Side-chain swaps in an antibody against a Croceicoccus protein

Our target is a gamma-glutamylcyclotransferase AIG2-like domain-containing protein from Croceicoccus: MQLFLYGTLMGEADTAKGRWLHERVSQVQPATVPGVIYAIPSTQGWYPALLRGPGRVRGVVAECALERRDVARLDRYEGHEYRRKAMRARTADGTTVAQAWIWRGPLPKGAVAIADGDFLGWLANSGNAILNGRNGF

We start from this antibody Fv, numbered sequentially along each chain: VH: EVQLVQSGAEVKKPGSSVKVSCKASGGSLRNYAISWVRQAPGQGLEWMGAIYNLIRVTNYAQKFQGRVTITADESTSTAYMELSSLRSEDTAVYYCARSDYFSSALDYWGQGTLVTVSS VL: NFMLTQPHSVSESPGKTVTISCTRSSGSIGDSDVQWYQQRPGSAPTTVIYEDSKRPSGVPDRFSGSIDSSSNSASLTISGLKTEDEADYYCQSEEEETSYAIFGGGTKLTVL

This is the structural model for those sequences.
């Protein structure tokens, strides 16, 4: 199963969910998908929201060994703010289909647009903390 | 329930402009995109452009680039479409329609505004 | 941008089944969601199918949508045809990069 990851789960983020998913990943490559991305503030840091819209979002396609129960676990952890959808990801090797968690409904106040579509780059340049253990996609 | 209520019918002369309004009742435009779609008599649906209020981006169909201006006033929950340099083939019903930032479906449509261009 | 091609008209008898096709000219039909709208004379369009095959609340289950990758097309199927189904039907999809809405030319359904 291929996932498109655009947040802290892309890399070596030291979270329990990140480690759990990383153990199941066999291949990772840079990719982009259509859309726009926001940083959402919380008391514990920032987390990303991928939305439909004109633009491109930077991330990775990860080949994951996931059972149906693992996918259901990921869906439950992200809650009602996200819904999983197949997306067309562009890679150096061409276009592939990957599952991504896409934000649904209104954005909270204080959300910040990320113009270049790169959440991790935005987070690093701003010096902001990430939200540990939630919505790391 | 959200409703999109458009301004009334207009009769215009060639070379003039028209500005159609689209007010969202029972909700806000902030987290939505508003598309404008027109339909000439006996013809199909033709997308003109959209405004993505949250990201402050406006897209125009190539055919209308330079003649159409789409704006929104979030304080009044109203979107606007202005079409300039009107000609007789611009006679149509003009619809506004809403989508969100998840689905490309136009889930709510205004009632339509007839714009007639004649001398 | 791609085009969506529909038949100009279709007709069928009450109680029967009709299928309206929507063929994508370039790229894959599966690259973006397909919507279907019904428009009765003098009225605004209303959604009968979204995200290829989903029905909005209030749309009867005799309306169904499908995708056929081999013909690069989407289909709207209406079973148990009723006289009130007589309308114009439009497919719609979105260009992936720009989010431009692309409509089919429309199909007039006559229920005889």
């Amino acid at each position: 199963m291929q996932l498109f990851l655009y947040g802290t789960l892309m890399g070596e983020a030291d979270t329990a969910k990140g480690r759990w998913l990383h153990e199941r990943v066999s291949q990772v490559q840079p990719a982009t998908v259509p859309g726009v991305i926001y940083a959402i503030p919380s008391t514990q840091g920032w987390y990303p929201a991928l939305l439909r819209g004109p633009g491109r979002v930077r991330g990775v396609v990860a080949e994951c060994a996931l059972e149906r129960r693992d996918v259901a676990r990921l869906d439950r952890y992200e809650g009602h703010e996200y819904r999983r959808k197949a997306m067309r990801a562009r890679t150096a090797d061409g276009t592939t289909v990957a599952q991504a968690w896409i934000w649904r409904g209104p954005l909270p106040k204080g959300a910040v647009a990320i113009a270049d579509g790169d959440f991790l780059g935005w987070l690093a340049n701003s010096g902001n903390a990430i939200l540990n253990g939630r919505n790391g996609f | 329930e959200v409703q999109l209520v458009q301004s009334g019918a207009e009769v215009k002369k060639p070379g003039s402009s028209v500005k159609v309004s689209c007010k969202a009742s029972g909700g806000s435009l902030r987290n939505y995109a508003i598309s404008w779609v027109r339909q000439a008599p006996g013809q199909g649906l033709e997308w003109m452009g959209a405004i993505y209020n949250l990201i402050r981006v406006t897209n125009y169909a190539q055919k209308f680039q330079g003649r159409v201006t789409i704006t929104a006033d979030e304080s009044t929950s109203t979107a606007y479409m202005e079409l300039s340099s009107l000609r007789s083939e611009d006679t149509a019903v003009y619809y506004c329609a809403r989508s969100d930032y998840f689905s490309s479906a136009l889930d709510y449509w205004g009632q339509g505004t007839l714009v007639t261009v004649s001398s | 941008n791609f085009m969506l091609t529909q038949p100009h008209s279709v007709s069928e008898s009450p109680g029967k089944t009709v299928t309206i096709s929507c063929t994508r000219s370039s790229g894959s039909i599966g690259d973006s969601d397909v919507q279907w709208y019904q428009q009765r004379p003098g009225s605004a369009p209303t959604t009968v199918i979204y995200e290829d095959s989903k029905r909005p609340s209030g749309v009867p289950d005799r309306f169904s949508g499908s995708i056929d990758s081999s013909s690069n097309s989407a289909s709207l199927t209406i079973s148990g045809l009723k006289t009130e189904d007589e309308a114009d039907y439009y497919c719609q999809s979105e260009e992936e990069e720009t989010s431009y809405a692309i409509f089919g030319g429309g199909t007039k359904l006559t229920v005889l």

Every structure and every effect on binding here is predicted by computer rather than measured.

The first trial is H:Y101W, where H: marks the heavy chain, L: the light chain, and target residues go unprefixed. This CDR-H3 tyrosine rests on L51 and shares a backbone hydrogen bond with R52. Incorporating tryptophan is predicted to boost affinity greatly, and this becomes the current lead. The new ring lies against W103 and R104, while CDR-H2 gains contact along R52 to P54 and the contacts with P106 and L107 disappear. The benefit may owe as much to this resettling as to the ring itself.

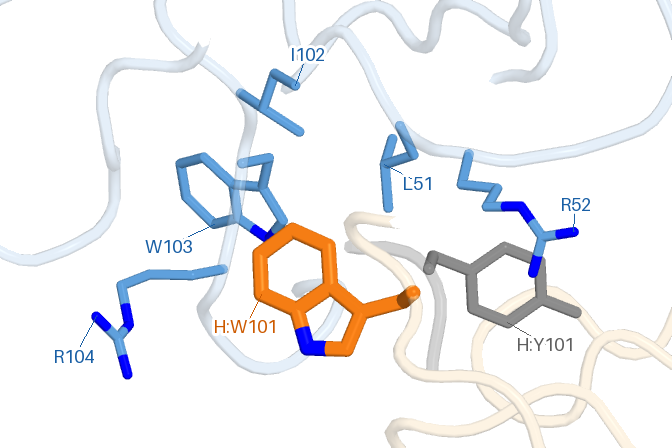
H:Y101W beside L51, R52, I102, W103 and R104, with the old side chain gray, the new one orange and the target's residues blue. Here and below, any dashes link polar atoms that lie close in one sampled model; the text goes by what most predictions agree on, which may be fewer bonds.

Next comes H:S103Y+L:S32W. The CDR-H3 serine hydrogen-bonds to R52 through its backbone, and the CDR-L1 serine just grazes R88. Predicted binding comes out far weaker than for the current lead. The antibody cannot be placed reliably. Crowding by a large ring is plausible, but we cannot say which swap is responsible.

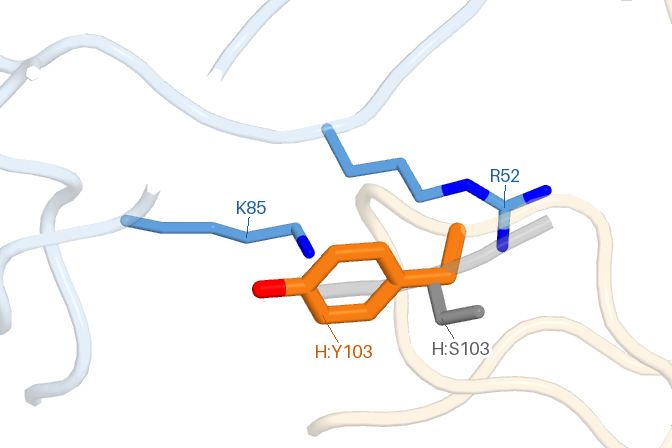
H:S103Y, laid onto the earlier design's pose, near R52 and K85.

H:A33Q changes a CDR-H1 alanine that only brushes R52. The expected effect on affinity is detrimental. Glutamine forms a hydrogen bond to R52, but H:S99 loses its own, so the newcomer may be displacing a better-placed partner.

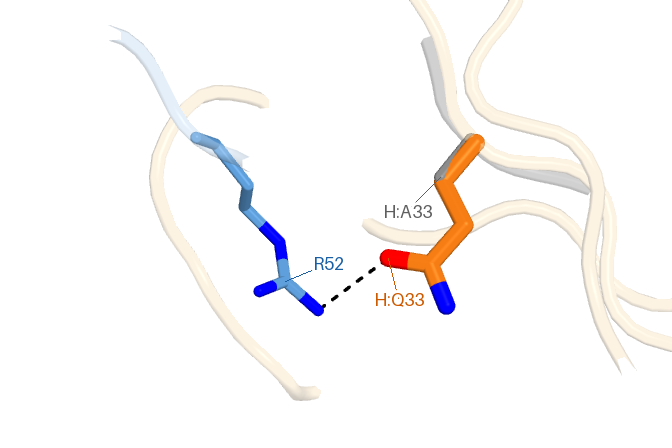
H:A33Q next to R52.

Now take H:Y52F in CDR-H2, where the tyrosine lies along R52, G53 and P54. Applied to the current lead, the swap disfavors modelled binding. Phenylalanine covers the same residues, so the contacts do not explain why the missing hydroxyl matters.

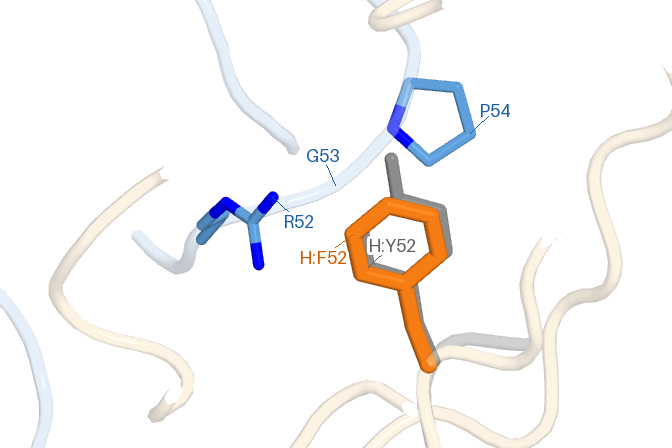
H:Y52F with R52, G53 and P54.

In the same loop, H:I55A shortens an isoleucine nestled against V36 and Y38. Computed target engagement is comparable to that of the current lead, which we keep. Alanine gives up that packing but makes a backbone hydrogen bond to Y38, perhaps an even trade.

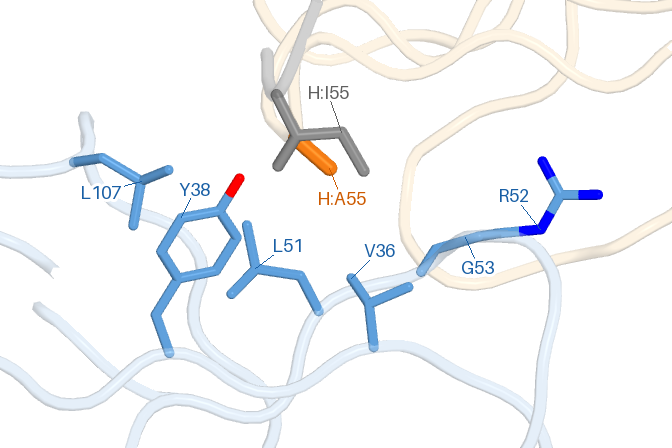
H:I55A among V36, Y38, L51 and their neighbors.

Over in CDR-L3, L:S99T adds a methyl group to a serine that sits against P54. Incorporating it is predicted to reduce affinity sharply. No dependable arrangement of the complex emerges, so we can only suspect that a branched side chain fits poorly here.

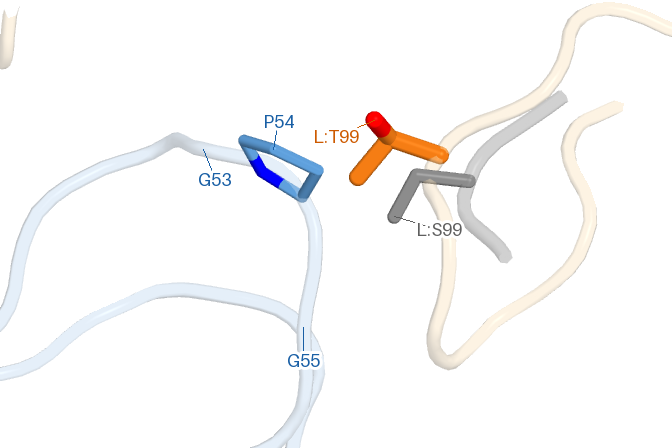
L:S99T, laid onto the earlier design's pose, near G53, P54 and G55.

Next door, L:T98M replaces a threonine in faint contact with P54. With methionine, computed binding comes out much weaker than for the current lead. The placement is again uncertain; possibly the longer side chain disturbs how this loop meets the target.

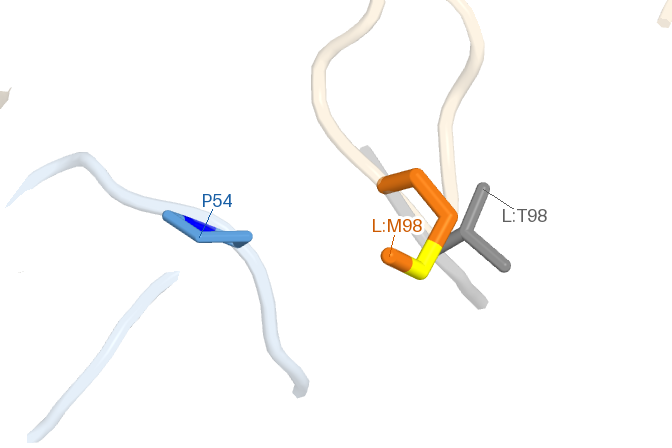
L:T98M beside P54.

H:N53A+H:I55A pairs two CDR-H2 swaps. The asparagine has no lasting contact with the target, while the isoleucine leans on V36 and Y38. The predicted effect is strongly detrimental. H:A53 stays out of contact, H:A55 bonds to Y38 through its backbone and touches L51, and L:E51 loses a salt bridge to K85. Since H:I55A alone is neutral, suspicion falls on removing the asparagine, which may help shape the loop.

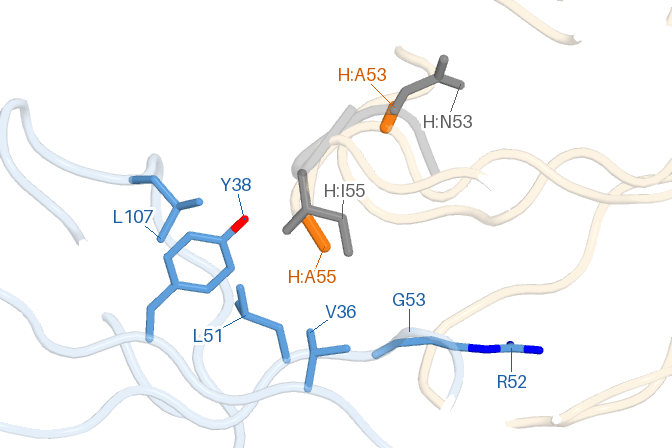
H:N53A+H:I55A, with V36, Y38 and L51 among the target residues drawn.

With H:I55W, the isoleucine on V36 and Y38 becomes tryptophan. This heavily disfavors modelled binding and leaves no trustworthy pose. Given that alanine is tolerated, the likely problem is limited room.

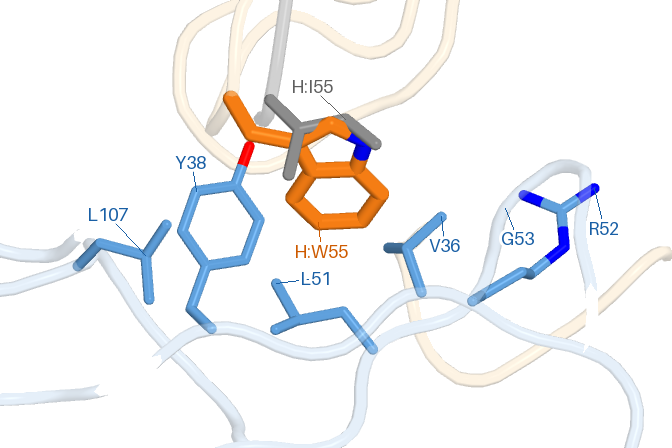
H:I55W near V36, Y38, L51 and L107.

Back in CDR-H3, H:F102D puts an acid in place of a ring lying against R83, K85 and I102. Predicted engagement is about the same, and the current lead stays. Aspartate keeps only the K85 contact. A negative charge near basic residues may make up for the lost packing, though no salt bridge appears.

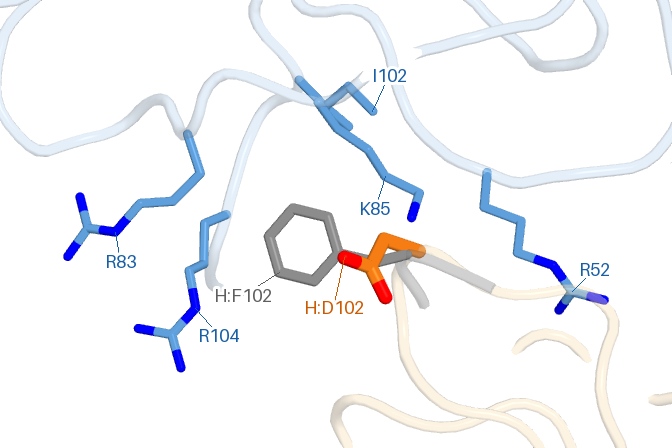
H:F102D with R52, R83, K85, I102 and R104.

H:L54V+L:G30R changes a CDR-H2 leucine that touches L51 and a CDR-L1 glycine whose backbone hydrogen-bonds to R88. Incorporating the pair is not expected to alter affinity appreciably, and neither swap is carried forward. Both contacts survive, presumably because valine is still hydrophobic and arginine offers the same backbone bond.

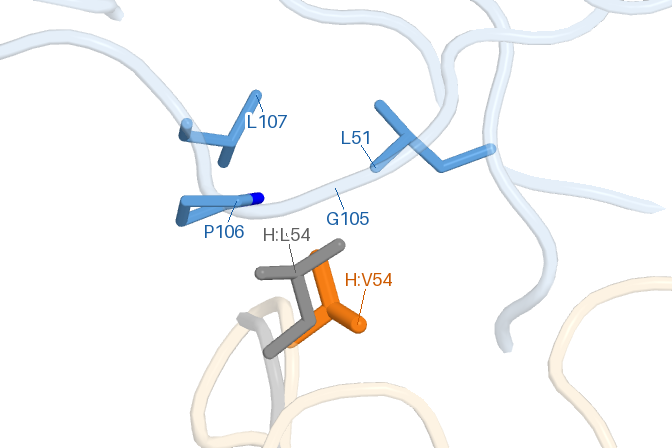
H:L54V beside L51, G105, P106 and L107.

In H:Y32Q+L:S99G, the CDR-H1 tyrosine has no persistent target partner, and the serine is the one against P54. Modelled binding comes out weaker than for the current lead. Neither new residue keeps a hold on the target. Losing the P54 contact could explain this, but the tyrosine may matter too.

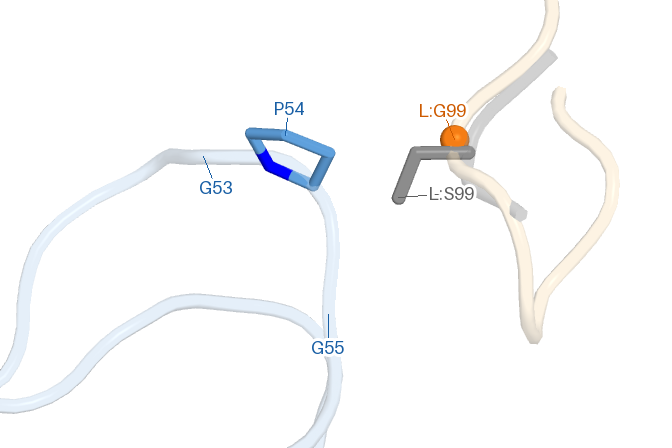
L:S99G near G53, P54 and G55.

Now consider H:I55A+H:W101Q, which replaces the isoleucine on V36 and Y38 and the tryptophan on W103 and R104. The expected effect on affinity is beneficial, and both swaps enter the current lead. H:A55 makes its backbone bond to Y38 and meets L51. H:Q101 merely skims L51, R52, I102 and W103, and H:S103 loses its backbone bond to R52. These contacts do not readily explain the gain. H:I55A alone is neutral, so the glutamine or the pairing seems responsible, perhaps by letting the two loops settle more comfortably.

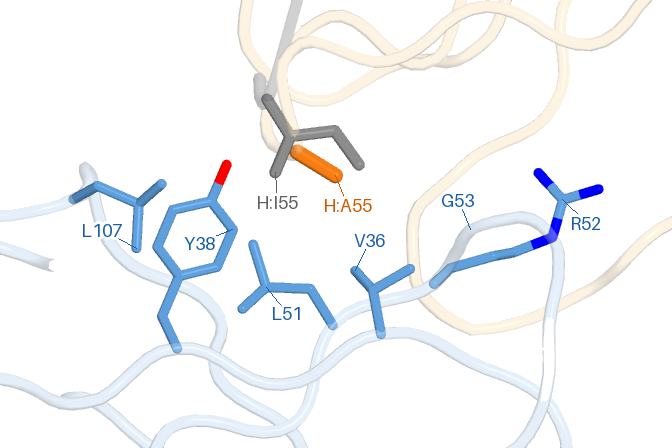
H:I55A with V36, Y38, L51 and nearby residues.

L:D31N removes the charge from a CDR-L1 aspartate that hydrogen-bonds to T95. Applied to the current lead, it is predicted to be neutral, and the aspartate stays. Asparagine makes the same bond, which suggests that the charge is dispensable.

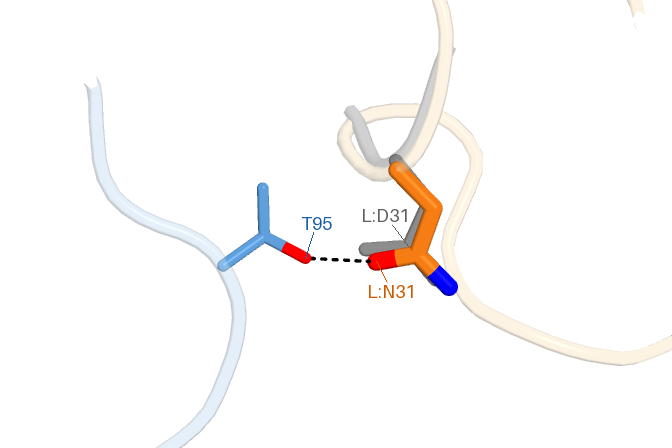
L:D31N next to T95.

H:Y52N returns us to the tyrosine spread over R52, G53 and P54. Computed engagement is greatly reduced. Asparagine scarcely reaches R52, and hydrogen bonds vanish from H:S99 to R52, L:E96 to R56 and L:S99 to G55. New contacts arise elsewhere, with L107, L51 and G55, but apparently do not compensate. The tyrosine probably helps seat both chains on this target loop.

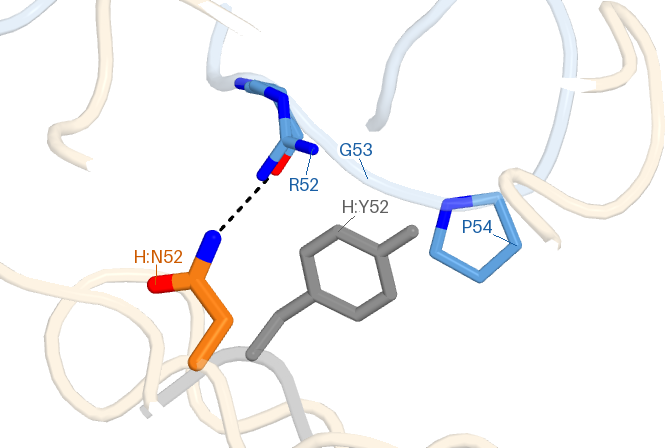
H:Y52N with R52, G53 and P54.

H:F102E replaces the phenylalanine that now contacts R83, K85, I102 and R104, with a backbone hydrogen bond to K85. Incorporating glutamate is predicted to reduce affinity. It keeps the R83 and K85 contacts and adds a salt bridge to R83, but lets go of I102 and R104. Other heavy-chain residues gain contacts with R52 and R104. An acid seems at best to offset the lost ring, as aspartate does, although those two trials start from different leads.

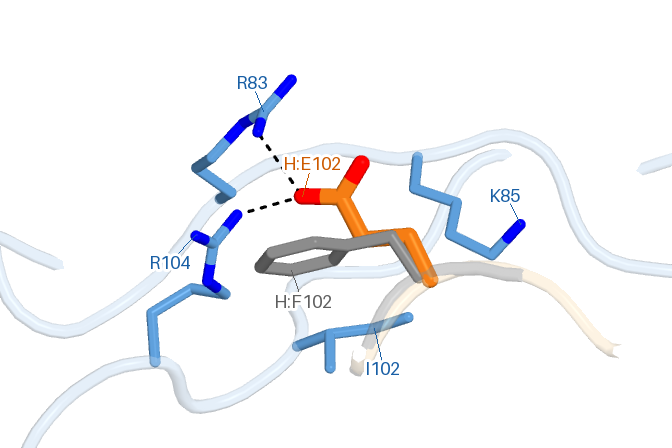
H:F102E among R83, K85, I102 and R104.

The best design overall is therefore the start plus H:I55A+H:Y101Q, with far stronger predicted binding than we began with: VH: EVQLVQSGAEVKKPGSSVKVSCKASGGSLRNYAISWVRQAPGQGLEWMGAIYNLARVTNYAQKFQGRVTITADESTSTAYMELSSLRSEDTAVYYCARSDQFSSALDYWGQGTLVTVSS VL: NFMLTQPHSVSESPGKTVTISCTRSSGSIGDSDVQWYQQRPGSAPTTVIYEDSKRPSGVPDRFSGSIDSSSNSASLTISGLKTEDEADYYCQSEEEETSYAIFGGGTKLTVL

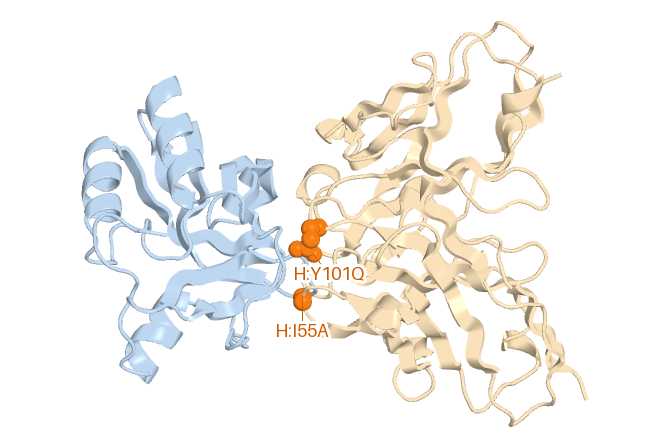
The whole final complex, target pale blue and binder pale orange, with the side chains changed by H:I55A+H:Y101Q as orange spheres.

So what does this target want? The predictions favor a close fit around its R52 to G55 loop. That means tyrosine at H:52, where neither phenylalanine nor asparagine does as well, serine at L:99 and threonine at L:98. R52 itself is held by H:S99, the backbone of H:D100 and L:E94. Other light-chain acids meet the target's basic residues, L:E51 at K85, L:D33 and L:D52 at R88, and L:E97 at R90, though no trial tests those salt bridges directly.

The predictions also favor a small alanine at H:55 together with a polar glutamine at H:101, while keeping phenylalanine at H:102 and probably asparagine at H:53. They argue against bulk at H:55, against large rings at H:103 and L:32 together, and against adding a hydrogen bond or salt bridge at the expense of contacts already in place.